Target, a resolvase/invertase-type recombinase catalytic domain from Nocardia: MTFLALGYLRTDVSRQQREWDEARIRSLARRLGYDLADTIACDADDPVQVQRLMETVHELDVEAVIVPTADHFDEHTVPAELIKVTDVITVAPEQTFARWSTGALPRHD
Starting design, an antibody Fv with its heavy and light variable domains: VH: EVQLEESGPELVRPGTSVKISCKASGYKFTWLRIGWVKQRPGHGFEWIGDINPNDGETTNNEKFRGKAILTADTSSSTAYMQLSSLTSEDSAVYFCARLGGSSMRLDYWGQGTSVTVSS VL: DIVLTQAAFSNPVTLGASASISCRSSKSLLDSRGRNLLYWYLQKPGQSPQLLIYQASKRFSGAPDRFSGSGSGTDFTLRISRVEAEDVGVYYCAQNLELPLTFGGGTKLEIK

Here is the predicted structure of the unmutated complex.
């Protein structure tokens, strides 16, 4: 049984480490048992970064969004509106921000 | 609008092979798996397997090991299923379907490809 | 393999009445996240299946709101309120908790 995930990063936060951040997202998705559809990259000038992400999450009914760190969101905080519609997983530190649904992400050790 | 369009009906002889295509549109082809299902009268539906078009990774029903080979061509947004060593038991309607969402449900289906194996 | 059991025919119903279709699983369909990985499909005559209900009770996009799903674990029900002529066809349950993905034998909806 496999669940769908999306990666997300901001290019102005990853900077020269973008390829590494994409690789970390893929590696974590595989380890946790997700099919990773793609990693969405946004720049600092995109005024609707999280809104666009939420639209894709809705269209595909995504189980989780995977990001390198919370620094990829405004105020270095995972947005509450995003958690309402999908789980969010940070790579470093590895944390899961579960949505209000009864589903929990697969445990992984 | 998500659409899966399968290739037309096949009338083939025993012992031969057939390749069925499933062209996807209306979404990003590499993002979601394509599954294949067999339907025969009186036998219901049998899941054959599915493929991740991004890397070609497959999940296969053991009952169809050696019978069905799944491939995908990202440049044409087309998934394929090849059936080999055909017998009358392979005569069926074959559907492709997209595995969508967090629970990997078969959400959108092709119209079906009828395969008739006749001597 | 998980076996899904359905009666081959529903109790006949008049147009506008309610119908219920049952599916019994040989094993609980609850995943580790508490979701019931059971799906309902309708195959109308001469057509491919269409997804109506996923995760036992969630209505898929485009499915009429007169379709509802209930149940948990091993026993599941699809309910159709105010049956219409276009609802005629065969209803299948399916599971994706374990490989291989399996389907019930189908229940034909009969209108009297």
């Amino acid at each position: 049984m496999t669940f769908l995930a999306l990666g997300y990063l901001r290019t102005d936060v990853s900077r020269q480490q973008r390829e590494w951040d994409e690789a970390r997202i893929r590696s974590l998705a595989r380890r946790l048992g997700y099919d990773l559809a793609d990693t969405i990259a946004c720049d600092a000038d995109d005024p609707v970064q999280v809104q666009r992400l939420m639209e894709t999450v809705h269209e595909l009914d995504v189980e989780a969004v995977i990001v390198p760190t919370a620094d990829h969101f405004d105020e270095h905080t995972v947005p509450a509106e995003l958690i309402k519609v999908t789980d969010v997983i940070t790579v470093a530190p590895e944390q899961t921000f579960a949505r209000w649904s009864t589903g929990a992400l697969p445990r992984h050790d | 609008e998500v659409q899966l369009e399968e290739s037309g009906p096949e009338l083939v002889r025993p012992g031969t092979s057939v390749k069925i295509s499933c062209k996807a549109s209306g979404y990003k082809f590499t993002w979601l798996r394509i599954g294949w299902v067999k339907q025969r009268p009186g036998h219901g539906f049998e899941w054959i397997g599915d493929i991740n078009p991004n890397d070609g990774e497959t999940t296969n029903n053991e009952k169809f090991r050696g019978k069905a080979i799944l491939t995908a061509d990202t440049s044409s947004s087309t998934a394929y299923m090849q059936l080999s060593s055909l017998t009358s038991e392979d005569s069926a309607v074959y559907f492709c379907a997209r595995l969508g969402g967090s629970s990997m449900r078969l959400d959108y289906w092709g119209q079906g490809t009828s395969v008739t194996v006749s001597s | 393999d998980i076996v899904l059991t359905q009666a081959a025919f529903s109790n006949p119903v008049t147009l506008g009445a309610s119908a219920s279709i049952s599916c019994r699983s040989s094993k609980s369909l609850l995943d580790s996240r508490g979701r019931n990985l059971l799906y309902w499909y309708l195959q109308k005559p001469g057509q491919s299946p269409q997804l109506l209900i996923y995760q036992a009770s969630k209505r898929f996009s485009g499915a009429p709101d007169r379709f509802s799903g209930s149940g948990s674990g091993t026993d599941f029900t699809l309910r159709i309120s105010r049956v219409e002529a276009e609802d005629v066809g065969v209803y299948y349950c399916a599971q994706n908790l374990e490989l291989p993905l399996t389907f019930g034998g189908g229940t034909k909806l009969e209108i009297k």

Recombinases of this family cut and rejoin DNA. Residues here are numbered sequentially along each chain, so antibody positions don't follow the usual schemes. Structures and rankings alike come from computation; plausible as they are, nobody has measured them.

The site mixes grease and acid. M1, F3 and L4 lie near the start of the target chain, with A37 and L60 close by. Among them sit the acids D35, D38, D61 and E63. In the starting model, heavy W31 covers A37, D38, T56 and L60, and heavy L32 rests on L4. Heavy R33 pairs with D35 and heavy R105 with D61, while light R33 and R35 both reach E63. Heavy S102 and M104 fill the middle, and light L37 covers M1.

Each variant is compared with the baseline, the best design so far, and replaces it only by ranking better.

We start with heavy L32I, heavy S102H and light L97W together. Heavy L32 lies on the target's L4. Heavy S102 bonds backbone to backbone with D61 and also hydrogen-bonds to E63. Light L97 just grazes M1. The calculation strongly disfavors this variant, and the baseline stays. No reliable placement emerges, so there are no new contacts to read. The bulkier histidine and tryptophan may crowd the interface, but the three mutations can't be separated.

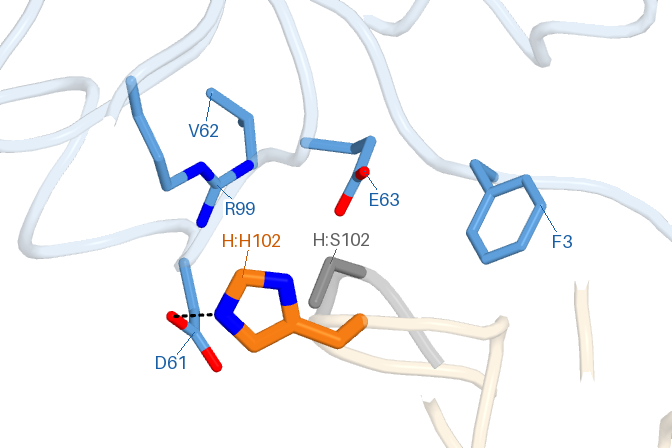
Heavy S102H, old side chain gray and new one orange, near the target's D61 and E63 in blue. Throughout, dashed lines are the polar contacts of just the one model drawn; the text counts only contacts that most of the models share.

Next, heavy R105L with light R33K. Heavy R105 pairs with the target's D61, and light R33 with E63. This one ranks level with the baseline, which is kept. Heavy L105 finds no steady partner, while light K33 bridges both E63 and D87, though near the like-charged R99. Heavy M104 gives up T2, L4 and D35, as heavy S102 gains F3 and L4. Lysine keeps the positive charge, which probably helps to hold the balance.

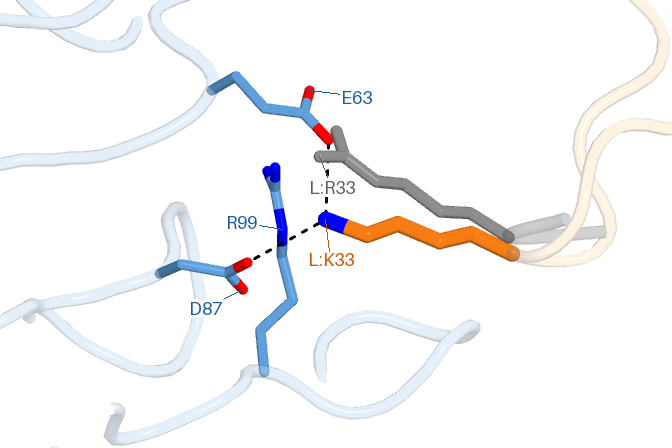
Light R33K near the target's E63, D87 and R99, with the old binder laid onto the new pose.

Now a single mutation, heavy W31Y, in the first heavy-chain loop. The tryptophan covers the target's A37, D38, T56 and L60. The variant scores below the baseline and is set aside. Its placement is unreliable, so the contacts can't tell us why. Tyrosine's smaller ring may cover less of the greasy surface.

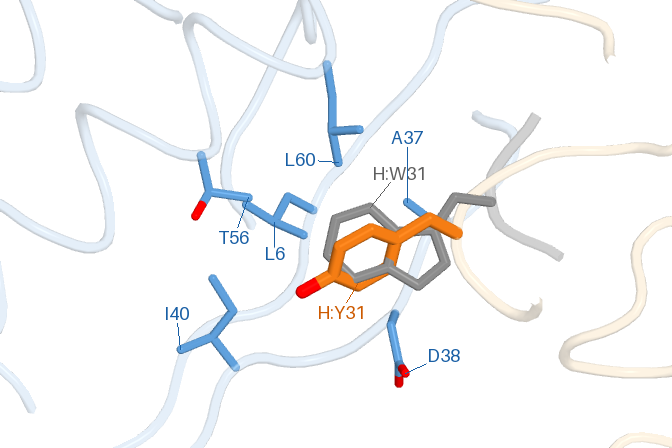
Heavy W31Y beside the target's A37, D38, T56 and L60.

Light Y54F removes one hydroxyl from a framework residue that only brushes the target's D61. The prediction can't separate it from the baseline, and we move on without it. Phenylalanine brushes D61 just as lightly. The hydroxyl made no hydrogen bond to the target, so little seems to be lost.

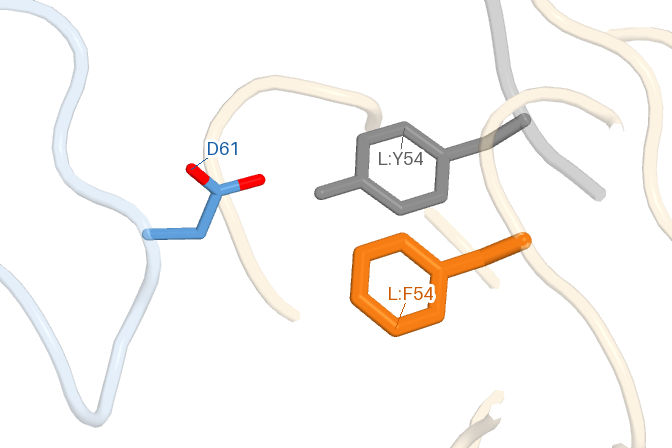
Light Y54F at the edge of the interface, near the target's D61.

Heavy S102K comes with light G34S. We know heavy S102 from its bonds to the target's D61 and E63; light G34 has no steady contact. The pair comes out far behind in the prediction, again without a trustworthy pose, and the baseline stands. Lysine's charge might seem welcome beside two acids, but its length may not fit where a small serine sat.

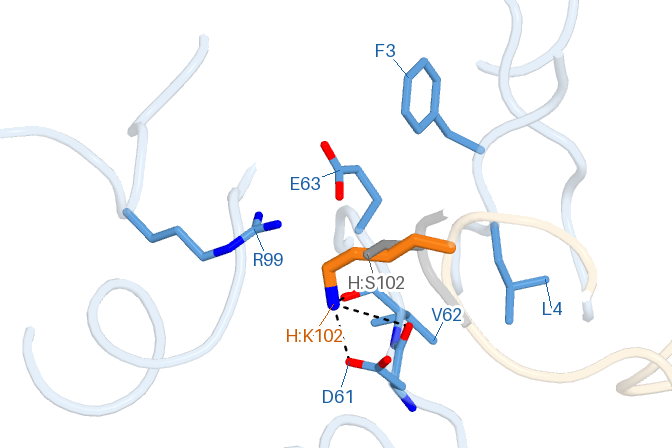
Heavy S102K among the target's F3, L4, D61 and E63.

Back to heavy position 31, this time as W31I, together with light R33W. The old residues are the tryptophan over the target's A37 and L60 and the arginine paired with E63. The variant ranks far worse and is dropped. No dependable pose comes back. Isoleucine has no aromatic ring and tryptophan cannot replace a salt bridge, so either change, or both, could be costly.

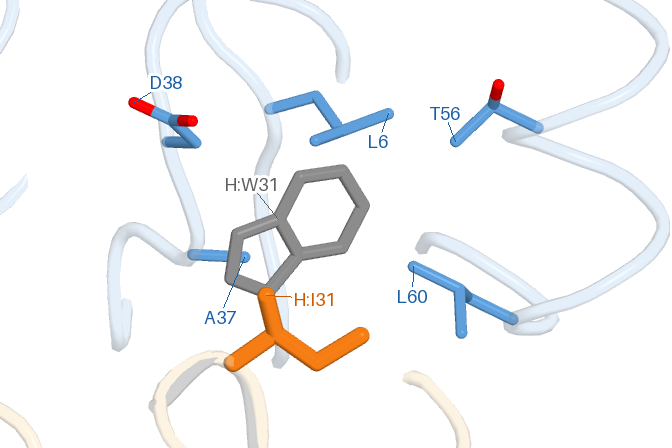
Heavy W31I by the target's A37, D38 and L60, laid onto the earlier design's pose.

Three mutations next: heavy R33N, heavy M104Y and light D31E. Heavy R33 pairs with the target's D35, heavy M104 spreads over T2, F3, L4 and D35, and light D31 grazes F3. The calculation disfavors the set, and the baseline is unchanged. Heavy N33 loses its steady contact. Heavy Y104 keeps T2 and hydrogen-bonds to D35, light E31 packs against M1, and heavy K28 pairs with D38. Those gains don't make up the difference, perhaps because neutral asparagine can't pair with D35.

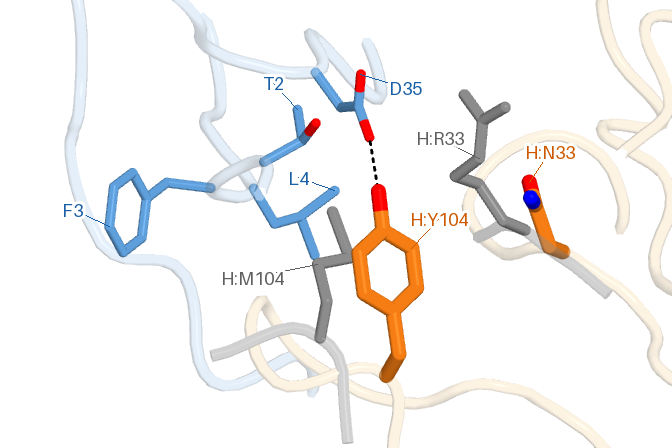
Heavy R33N and M104Y around the target's T2, F3, L4 and D35.

On the light chain, R33F, G34L and L97D go in together. R33 pairs with the target's E63, G34 touches nothing steadily, and L97 skims M1. The result is far below the baseline, which we keep. The pose is too uncertain to interpret. Phenylalanine offers E63 neither charge nor a hydrogen bond, a likely handicap, though its two companions may share the blame.

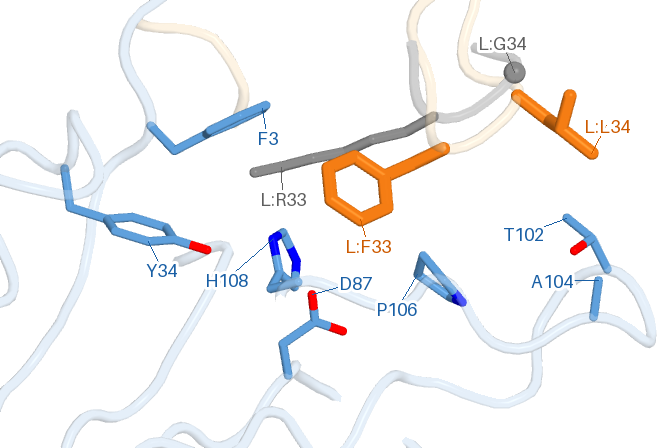
Light R33F and G34L, with the target's F3, Y34 and D87 among the residues nearby.

Light G34S now appears alone, at a position without steady target contact. It ranks about even, so nothing is carried forward. Serine makes no steady contact either, which fits the flat result. It also sharpens an earlier one: when this mutation accompanied heavy S102K, the large loss probably came from the lysine.

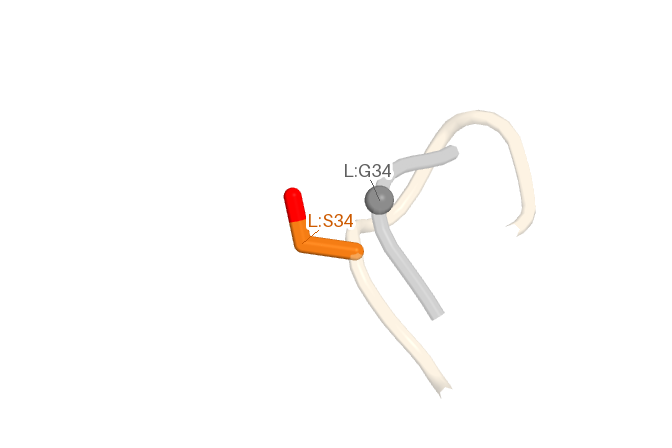
Light G34S, with no target residue close enough to be drawn.

Heavy L32I returns, now beside heavy R33Q. The leucine rests on the target's L4, and the arginine pairs with D35. The variant falls far behind the baseline, which survives. There is no reliable pose to inspect. Glutamine, like asparagine before it, is neutral and can't keep the salt bridge, but the isoleucine may contribute too.

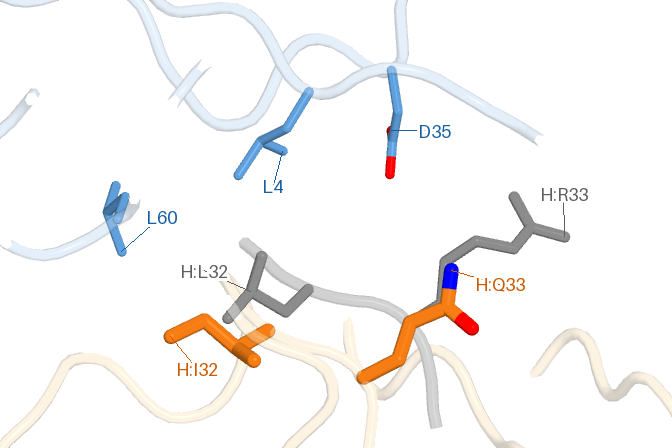
Heavy L32I and R33Q near the target's L4, D35 and L60.

Light L37F changes one residue in the first light-chain loop, where leucine sits on the target's M1. This variant comes out ahead and becomes the baseline. Phenylalanine keeps M1 and adds F3. A larger aromatic surface suits this greasy corner, which is the likely reason.

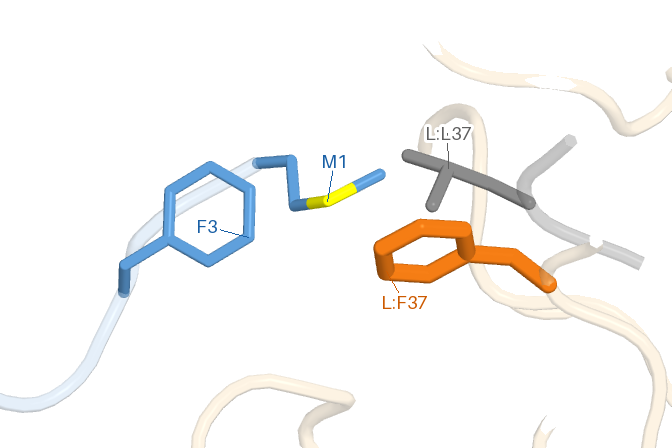
Light L37F against the target's M1 and F3.

On that baseline we try heavy S103N with light R35Y. Heavy S103 grazes the target's D61; light R35 pairs with E63 while sitting near R99. The variant ranks worse and is not adopted. Light Y35 packs on F3 and E63 and hydrogen-bonds to E63, but light R33 loses its bridge to D87. Heavy N103 merely grazes F3. A neutral tyrosine may be a weaker partner for E63 than arginine, although the asparagine came along with it.

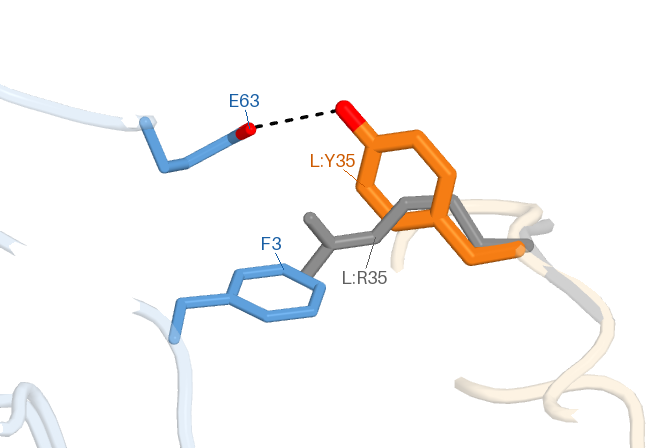
Light R35Y by the target's F3 and E63, with the old binder laid onto the new pose.

Heavy W31Y is back, paired with heavy M104R. In this baseline W31 covers the target's L6, A37, D38, T56 and L60 and hydrogen-bonds to D38; M104 packs on T2, F3 and D35. The calculation favors the pair, which becomes the new baseline. Tyrosine keeps A37, D38, L60 and the hydrogen bond, while R104 lies on M1 and F3. A positive charge suits this acidic surface, so M104R may be what helps. Still, W31Y fell behind alone in a different baseline, and this test doesn't split the two.

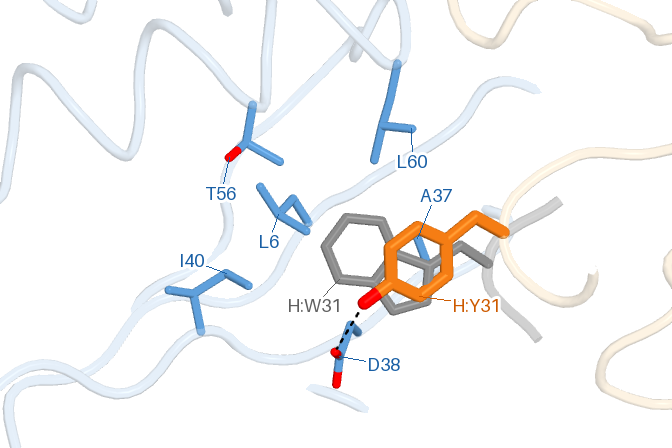
Heavy W31Y with the target's A37, D38 and L60.

Light D31H stands alone, replacing an aspartate with no steady contact. It ranks far worse, so the baseline holds. Histidine packs on the target's F3, and the whole pose shifts. Heavy R104 now pairs with D35, but heavy Y31 loses A37 and its hydrogen bond to D38. Those losses may matter, yet the contacts don't fully explain so large a drop.

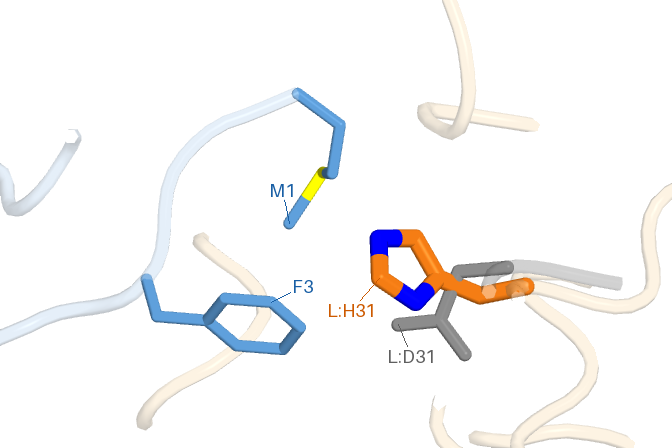
Light D31H near the target's M1 and F3, with the old binder laid onto the new pose.

Heavy R105G joins light G34N and light L97I. Heavy R105 pairs with the target's D61, light G34 has no steady contact, and light L97 grazes M1. The trio scores above the baseline and takes its place. None of the new residues touches the target steadily. The change is next door: heavy S102 now hydrogen-bonds to the backbone of L4 and E63, and heavy R104 to that of H58. Glycine's flexibility may let the loop resettle, but the trio shares the credit.

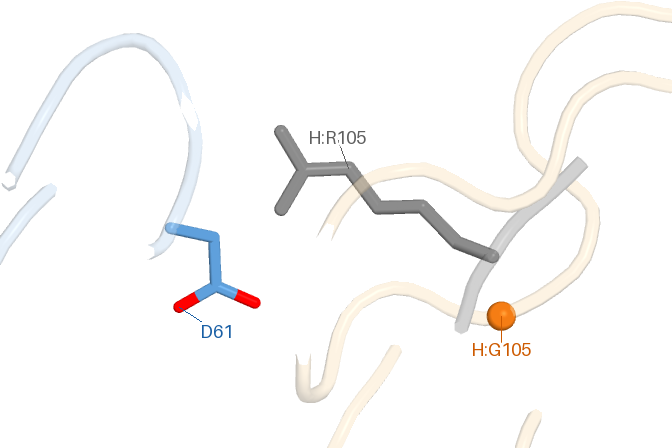
Heavy R105G opposite the target's D61.

Three light-chain mutations follow: D31H, R33Y and N96S. D31 makes no steady contact, R33 bridges the target's E63 and D87 near R99, and N96 packs on M1. The outcome is a tie, and the baseline remains. Y33 hydrogen-bonds to D87 and to the backbone of R99, H31 packs on F3, and S96 only grazes M1. Tyrosine's hydrogen bonds may offset the lost charge pairs. Notice that D31H isn't ruinous in this company.

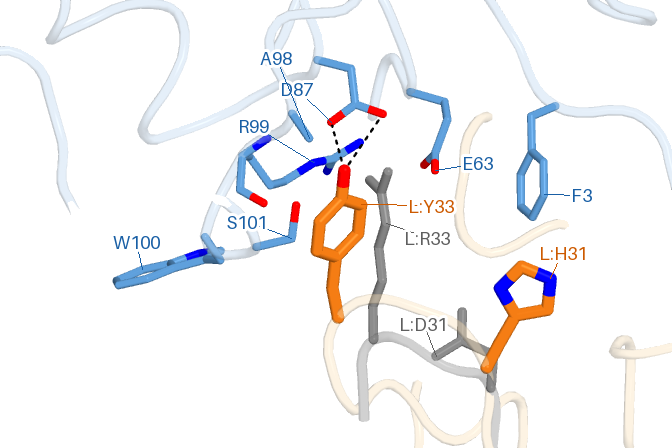
Light D31H and R33Y around the target's F3, E63, D87 and R99.

Light R33Y comes again, now with light S32N. The arginine still bridges the target's E63 and D87; S32 has no steady contact. This time the variant ranks below the baseline and is left behind. Y33 packs on W100 instead, and N32 finds nothing steady. Losing both acids without new hydrogen bonds is a plausible cause.

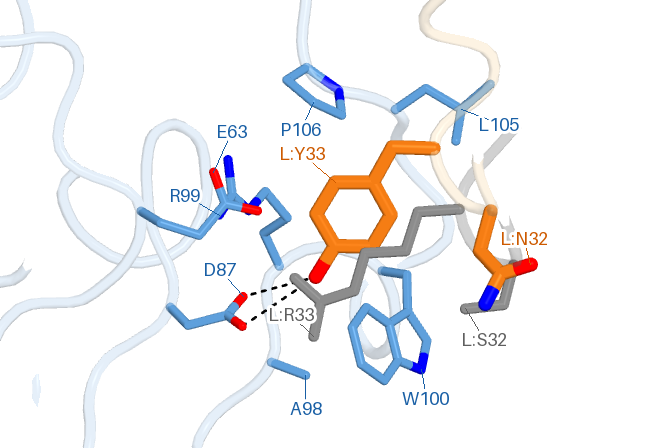
Light S32N and R33Y near the target's E63, D87, R99 and W100.

Heavy S102N is joined by light L99Y. S102 packs on the target's F3 and D61 and hydrogen-bonds to the backbone of L4, D61 and E63; L99 grazes M1. The prediction puts the variant behind, and the baseline stays. N102 keeps much of that network and bonds to the E63 side chain, and Y99 packs on M1. Heavy R104, however, no longer packs on D61. The contacts give no clear reason, though the larger asparagine may strain a tight spot.

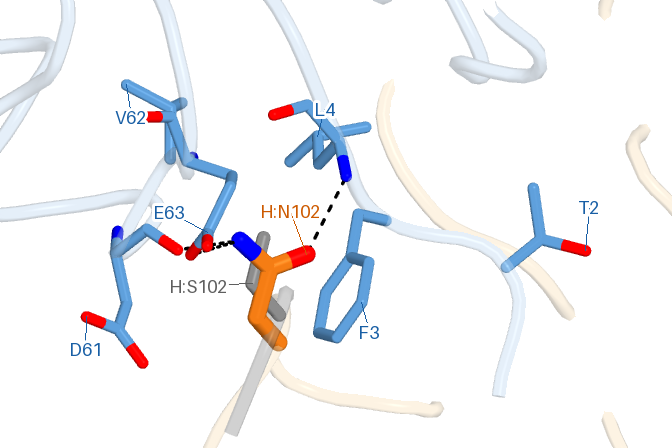
Heavy S102N among the target's F3, L4, D61 and E63.

So the best design overall is the baseline we now hold, with heavy W31Y, M104R and R105G and light G34N, L37F and L97I. It ranks far better than the starting design in the prediction.
Best design, heavy and light domains: VH: EVQLEESGPELVRPGTSVKISCKASGYKFTYLRIGWVKQRPGHGFEWIGDINPNDGETTNNEKFRGKAILTADTSSSTAYMQLSSLTSEDSAVYFCARLGGSSRGLDYWGQGTSVTVSS VL: DIVLTQAAFSNPVTLGASASISCRSSKSLLDSRNRNFLYWYLQKPGQSPQLLIYQASKRFSGAPDRFSGSGSGTDFTLRISRVEAEDVGVYYCAQNIELPLTFGGGTKLEIK

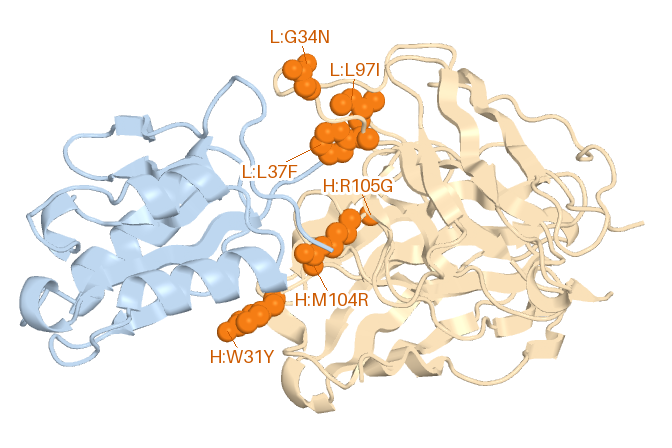
The whole complex, target pale blue and binder pale orange, with side chains that differ from the start as orange spheres.

What does this target want from a binder? The predictions favor positive charge facing its acids. Heavy R33 serves D35, and both neutral replacements fall behind, though never tested alone. Light R33 and R35 serve E63, with R33 also reaching D87. At light 33 lysine holds level, tyrosine gives mixed results, and phenylalanine and tryptophan appear only in variants that drop far behind. Charge isn't needed everywhere: heavy R105 can go, at least in the combinations tried.

Over M1 and F3, an aromatic at light 37 has the clearest support, since it was tested alone. Heavy 31 wants an aromatic over A37 and L60; tyrosine works beside R104, but not alone in the starting design. Heavy 104 does well as arginine in that same pairing.

Keep heavy 102 small: histidine, lysine and asparagine all rank worse, with lysine the best isolated. Leave heavy L32 on L4, because isoleucine appears only in poor variants. And treat light D31H with caution, since a residue that touches nothing can still shift the whole pose.